# Changing a nanobody at a glycosyltransferase interface

The target, a glycosyltransferase family 2 protein from Phascolarctobacterium (possibly just one domain): MNKEPLINIIVPVYNTEKYIRKCLDSIVNQTYRNLEIILVDDGSTDSSGDICDEYAHKDARIKVIHKENGGVSSARNAALDLCTPGGGTSLPLLTVMIG

The starting binder, a 123-residue nanobody: QVQLQESGGGLVQAGGSLRVSCAASGRTDSIQIMAWFRQAPGKEREFLAAMYSYGSARYGDSVRGRFTISRDYAKNSVDLQLDGLRPEDTAVYYCAAVTGYIEDYGVPIDLYWGQGTQVTVSS

Here is the predicted structure of the unmutated complex.
């Protein structure tokens, strides 16, 4: 039985407390299971960061980075540094950027 | 949904070249990544290359410098140029597509595979 390839999902998060739960539920409940989900809390001032942490406690595929606000490019770069390399490479192989 | 059709496989002598193509049809506007993998008998499927929707390319370590991924907009296809072929490159070559789109409330992710195309490299 062949392994499914790992898909990295990078989710920049900034002051989205109203929507983040629905977003994360959609990602977590997909039929594709081999996911690494990286939530980058880009200095949120609402409960977005706490919600990210809550989901990471419930699903081992989720990793959370909390950083000072620096915008989408900064959040993407922080997540790429954390990503698990697929197939032995130093770069993420199948990465989807959300947001 | 998305359908993928590979073509261009065949028999080639060591040191030779071959170009494999992957044509996508269906909801192709939802494709975020087009990628090539291969699988030799008894081995796990191996990543070769990926083309992201914004034109970036990434390559697996084992094929860096020998294989080139490119997009052919006229044919709506993603091609993999295989150069410097060796007998160990013998495998079924598979195209894959990762789909996804962003809504306010969710991002459905799906992975689609083609049927594969055989590449055989003789010594």
């Amino acid at each position: 039985m062949n392994k499914e390839p790992l898909i990295n999902i990078i989710v920049p998060v900034y002051n989205t407390e109203k929507y983040i739960r629905k977003c994360l539920d959609s990602i977590v409940n997909q039929t594709y299971r081999n996911l690494e989900i990286i939530l980058v809390d880009d200095g949120s001032t609402d409960s977005s960061g706490d919600i990210c942490d809550e989901y990471a406690h419930k699903d081992a595929r989720i990793k959370v980075i909390h950083k000072e606000n620096g915008g989408v490019s900064s959040a993407r770069n922080a997540a790429l540094d954390l990503c698990t390399p697929g197939g032995g490479t130093s770069l993420p192989l199948l990465t989807v950027m959300i947001g | 949904q998305v359908q993928l059709q590979e073509s261009g496989g065949g028999l080639v002598q060591a040191g030779g070249s071959l170009r494999v193509s992957c044509a996508a049809s269906g909801r192709t506007d939802s494709i975020q990544i087009m990628a090539w993998f291969r699988q030799a008998p008894g081995k796990e499927r191996e990543f070769l290359a990926a083309m992201y929707s914004y034109g970036s390319a990434r390559y697996g370590d084992s094929v860096r410098g020998r294989f080139t991924i490119s997009r052919d907009y006229a044919k709506n296809s993603v091609d993999l140029q295989l150069d410097g072929l060796r007998p160990e490159d013998t495998a079924v070559y598979y195209c894959a597509a990762v789909t996804g789109y962003i809504e306010d409330y969710g991002v459905p992710i799906d992975l689609y595979w083609g049927q594969g195309t055989q590449v055989t490299v003789s010594s």

The site spans a target helix carrying Lys22, Ser26 and Ile27, loop residues Pro5, Gln30 and Tyr32, and strands that include Ile7, Ile9 and Leu94 to Ile98. The nanobody meets it mainly through CDR3, with CDR1 and framework residues alongside. Numbering is sequential along each chain, not by an antibody scheme.

Every structure and outcome here is a computed prediction, and none is a laboratory measurement. Each round changes the parent, meaning the best binder so far, and is compared with it.

## CDR3 and the edge of CDR2

Q: In round 1, what does Y105K do in CDR3?

A: It ranks about the same, so the parent stays. Binder Tyr105 packs against target Tyr19 and Lys22 and forms a backbone hydrogen bond with Cys23. Lysine holds no steady contact, the pose shifts, and binder Val107 loses its bond to target Gln30. These losses do not explain the tie.

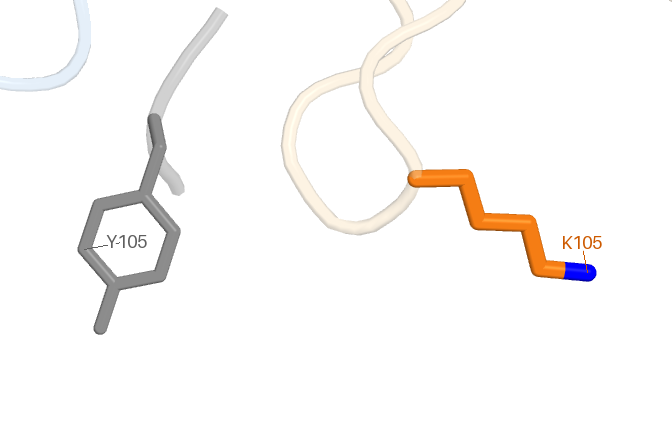
Y105K with the old binder laid onto the new pose, old side chain gray and new orange; target residues, blue in close-ups, are too distant to draw. Only one of the repeated predictions is pictured each time, with dashes for its possible hydrogen bonds; only those that persist from model to model count as bonds in the text.

Q: Round 2 makes L111R, later in CDR3. How does it fare?

A: It is a far poorer predicted binder and is dropped. Binder Leu111 rests against target Pro5 and Tyr32, whereas the arginine variant has no reliable pose. A long, charged side chain probably suits these two rings badly.

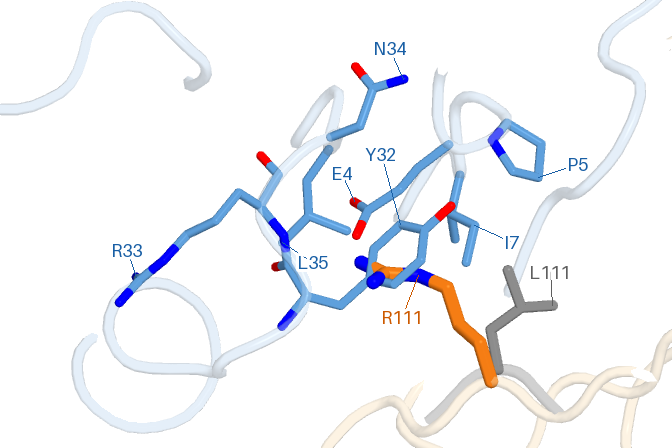
L111R laid onto the parent's pose, near target Pro5, Ile7 and Tyr32.

Q: What follows in round 3 from pairing Y52K in CDR2 with I109L in CDR3?

A: The pair ranks worse and is discarded. Binder Tyr52 only grazes target Pro92, Leu93 and Thr95, while Ile109 packs against target Ile9 and Gln30 and bonds to Gln30 through its backbone. The variant cannot be placed with confidence. Either the added charge or leucine's different branching could be responsible.

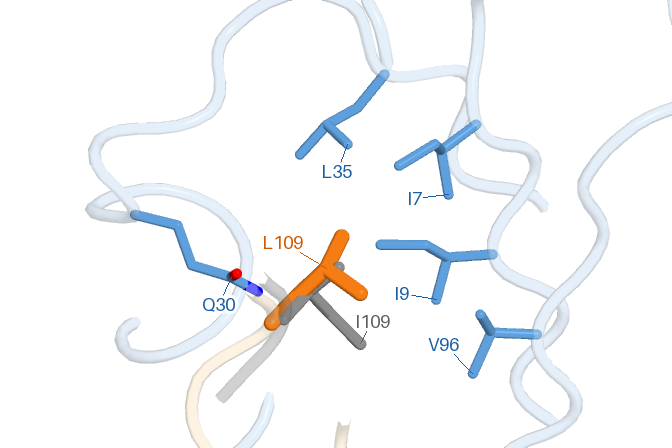
I109L laid onto the parent's pose, near target Ile7, Ile9 and Gln30.

Q: And P108T, in CDR3, in round 4?

A: It is predicted to improve binding and becomes the parent. Both proline and threonine merely brush target Gln30. The pose shifts, however, bringing binder Gln32 against target Leu94, and binder Ile33 and Phe47 against target Pro92. Removing proline's rigid ring may let the loop settle differently.

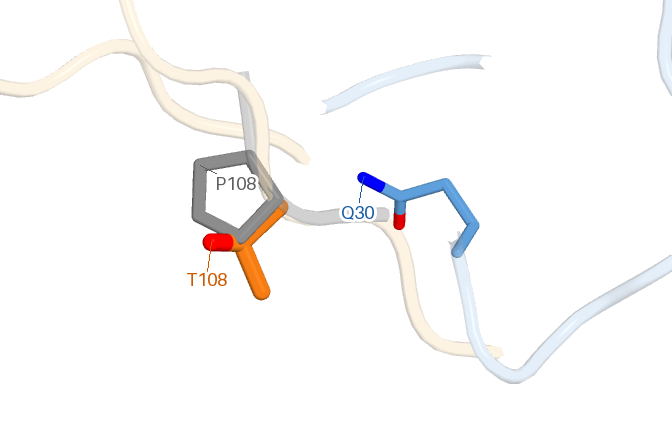
P108T beside target Gln30.

## CDR1 and the middle of CDR3

Q: Round 5 tries I33M in CDR1. What happens?

A: The ranking hardly moves, and the parent stays. Binder Ile33 lies against target Pro92, Leu93 and Leu94; methionine meets Thr89 instead. Binder Gln39 gains a hydrogen bond to target Asn2, while Tyr52 loses one to the target's Leu93 backbone. These exchanges may cancel out.

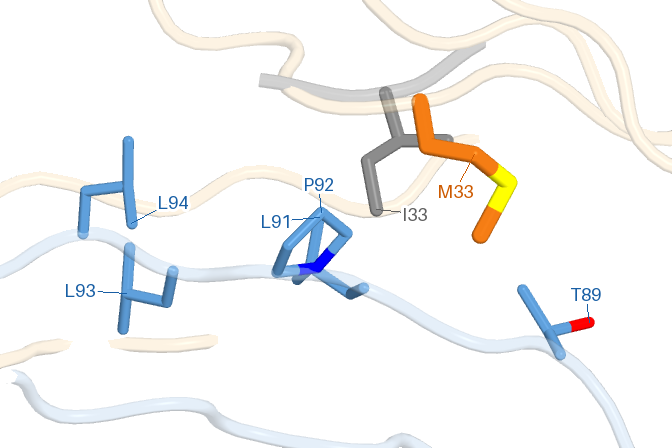
I33M near target Thr89, Pro92, Leu93 and Leu94.

Q: What does G106T do to CDR3 in round 6?

A: It is superior by the score and is carried forward. Glycine has little contact with target Ser26, but threonine packs against it, although binder Tyr52 loses its packing with target Leu93. A small polar side chain plausibly fills space against the helix and may also steady the loop.

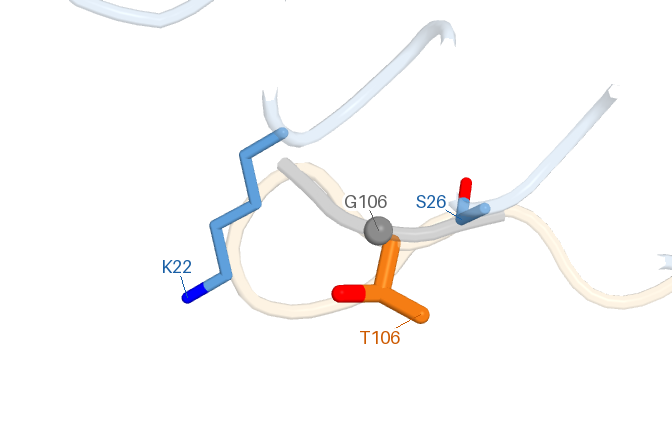
G106T beside target Lys22 and Ser26.

Q: How does V107S, one position along, compare in round 7?

A: It ranks worse and is set aside. Binder Val107 packs against target Ile27 and makes backbone hydrogen bonds to Ser26 and Gln30. Serine retains Ile27, reaches Ile98 and adds a bond to Ser26, but loses the Gln30 bond. Binder Gln32 and Val98 also gain contacts with the target's last strand. Those additions apparently cannot replace the lost bond and valine's nonpolar bulk.

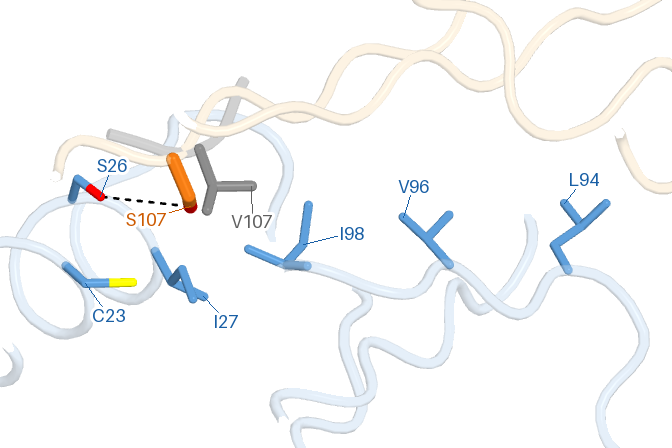
V107S among target Ser26, Ile27 and Ile98.

Q: In round 8, what is the effect of T106N?

A: Predicted binding is essentially unchanged, so threonine stays. Asparagine packs against target Ser26 just as threonine does, suggesting that either modest polar side chain can serve.

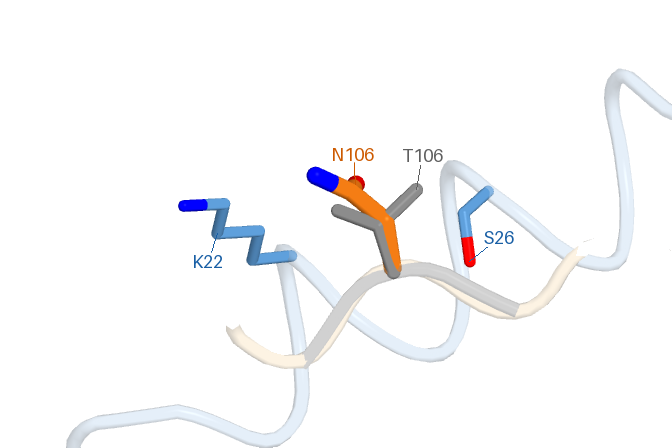
T106N beside target Lys22 and Ser26.

## CDR2 and CDR1 near the target's last loop

Q: Round 9 makes Y52S in CDR2. With what result?

A: It ties with the parent and is not kept. Binder Tyr52 only skims target Pro92 and Leu93, and serine has no lasting contact. Binder Phe47 picks up target Thr89, and Ala50 picks up Pro92. The aromatic ring seems dispensable in this parent.

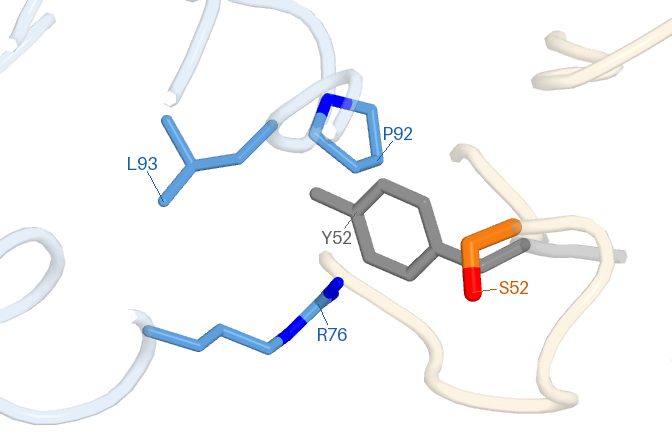
Y52S near target Arg76, Pro92 and Leu93.

Q: What about A35L, in CDR1, in round 10?

A: It is predicted to impair binding, so alanine stays. Binder Ala35 has no stable contact, while leucine reaches target Leu91. That new packing does not explain the decline; the extra bulk might crowd neighbouring binder residues.

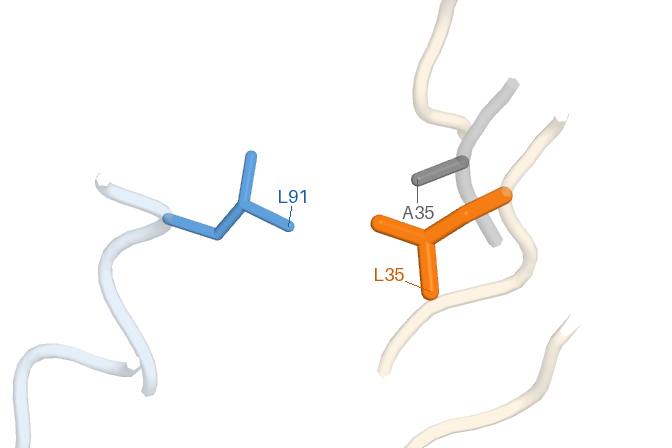
A35L beside target Leu91.

## Around the target's Gln30

Q: Round 11 makes I109Y in CDR3. How does it rank?

A: Far worse, and it is dropped. Binder Ile109 packs against target Ile9, Gln30 and Leu94. Tyrosine keeps these, adds Ile27, Tyr32 and Leu35, and hydrogen-bonds to Ile27's backbone. Yet its own backbone bond to Gln30 disappears, the pose shifts, and binder Val98 leaves target Ile7. The ring is probably too large to fit without displacing the loop.

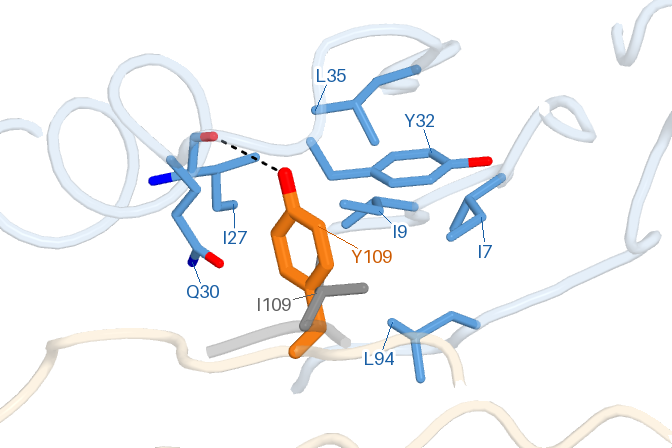
I109Y among target Ile9, Ile27, Gln30, Tyr32 and Leu94.

Q: What does the neighbouring T108F do in round 12?

A: It ranks level with the parent, which stays. Phenylalanine, like threonine, scarcely meets target Gln30, though binder Tyr52 gains target Leu93 and binder Ile102 gains Met97. That such different residues tie suggests round 4's gain came from removing proline.

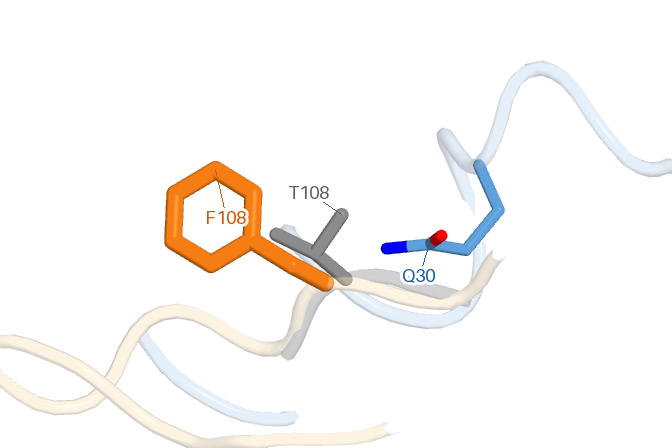
T108F beside target Gln30.

Q: Round 13 combines I33D in CDR1 with I109T in CDR3. What results?

A: The pair is inferior by the score and is discarded. Binder Ile33 only grazes target Leu91 to Leu93 here; aspartate packs against Pro92 and bonds to the backbones of Leu93 and Leu94. Thr109 keeps the backbone bond to target Gln30 and the Leu94 contact, but trades packing against Ile9 and Gln30 for Ile7. Binder Val107 loses its Gln30 bond, while Ile102 gains target Met97. Added polarity in nonpolar surroundings may be costly, but neither change is tested alone.

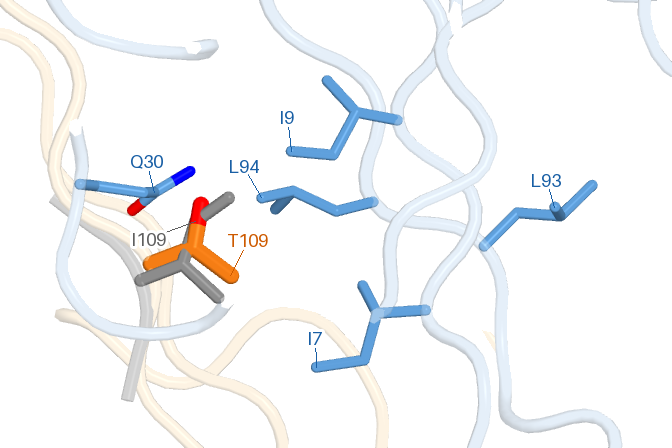
I109T near target Ile7, Ile9, Gln30 and Leu94.

## Along the target's helix

Q: In round 14, how do S56G in CDR2 and Y105W in CDR3 fare together?

A: They give a better predicted binder, and both are carried forward. Binder position 56 has no steady contact before or after. Tyr105 packs against target Tyr19 and Ile98; tryptophan covers Thr16, Tyr19 and Lys22, keeping the backbone bond to Cys23. Binder Val98 gains target Leu94 and Val96, and Ile102 gains Ile98. The broader ring plausibly suits the helix surface, but the credit belongs to the pair.

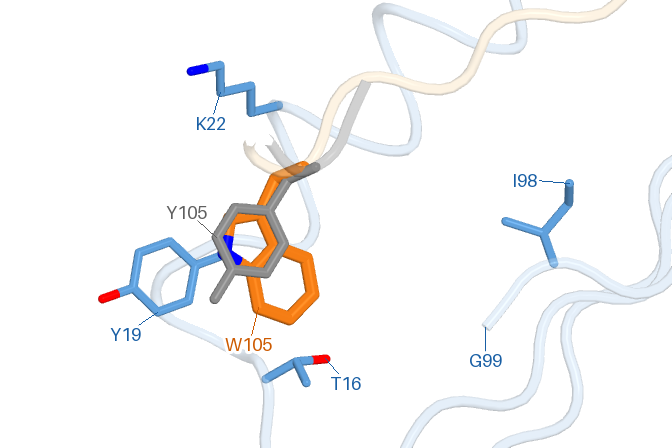
Y105W near target Thr16, Tyr19, Lys22 and Ile98.

Q: What does T106G do in round 15?

A: It ranks worse, so threonine remains. Packing against target Ser26 fades to a light touch, binder Trp105 loses target Thr16, and binder Tyr52 loses Thr95. Together with rounds 6 and 8, this suggests that a side chain here supports the loop.

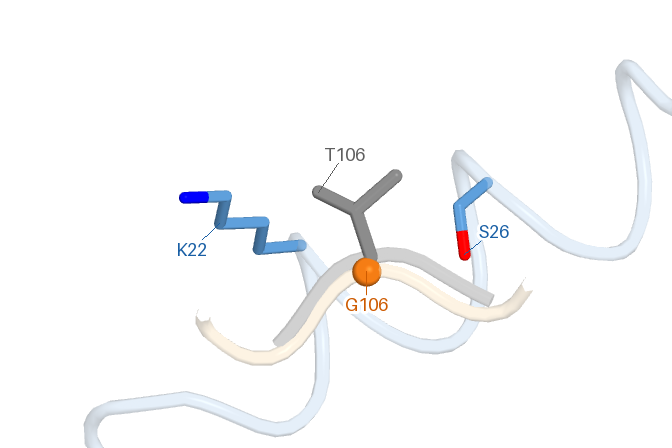
T106G beside target Lys22 and Ser26.

Q: Round 16 makes V107D. What is the outcome?

A: It is predicted to impair binding greatly and is dropped. Valine's backbone bonds to target Ser26 and Gln30 and its packing against Ile27 and Ile98 all go; aspartate only brushes Ser26 and Gln30. Binder Tyr54 gains target Thr95 and Met97, but binder Gln39, Tyr52 and Val98 lose contacts. A charge between two isoleucines is probably harder to accommodate than serine's hydroxyl.

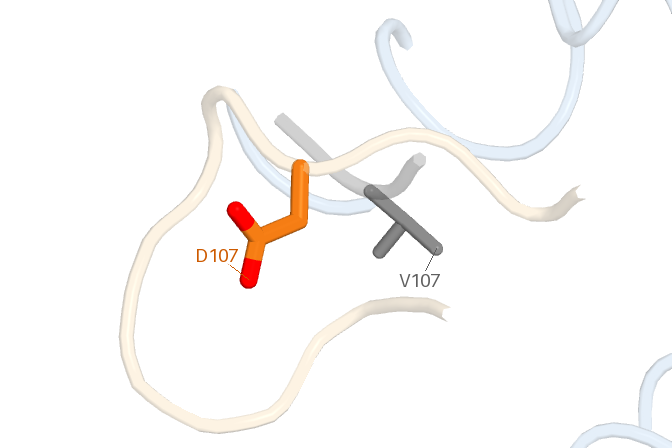
V107D with the old binder laid onto the new pose, and no target residue near enough to draw.

## The whole interface

The best design comes from round 14 and carries S56G, Y105W, G106T and P108T. It ranks far better than the start, with a confidently predicted interface.

Its sequence: QVQLQESGGGLVQAGGSLRVSCAASGRTDSIQIMAWFRQAPGKEREFLAAMYSYGGARYGDSVRGRFTISRDYAKNSVDLQLDGLRPEDTAVYYCAAVTGYIEDWTVTIDLYWGQGTQVTVSS

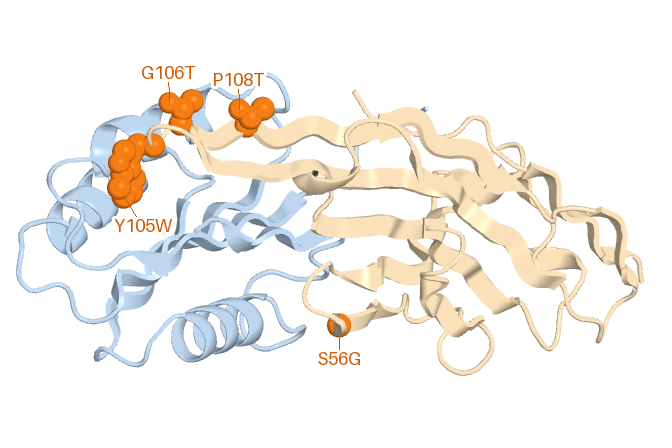
The final complex, target pale blue and binder pale orange, with side chains that differ from the start as orange spheres.

The predictions favor a CDR3 that combines backbone hydrogen bonds to target Cys23, Ser26 and Gln30 with well-fitted nonpolar side chains. Binder Val107 meets target Ile27 and Ile98, Ile109 meets Ile9 and Gln30, and Leu111 meets Pro5 and Tyr32. Every variant that alters one of these positions ranks worse.

They also favor threonine or asparagine at binder position 106 and something other than proline at 108. Tryptophan at 105 is favored in company with Gly56, while neighbouring Asp104 forms a salt bridge with target Lys22. Binder Ile33, Phe37, Phe47 and Val98 supply further packing along target Leu93 to Val96, and positions 33 and 52 tolerate some variation.

The predictions argue against charge at binder positions 107 and 111, serine at 107, glycine at 106, and extra bulk at 35 or 109. New contacts alone are a poor guide, especially when CDR3 gives up a backbone bond to target Gln30 to make them.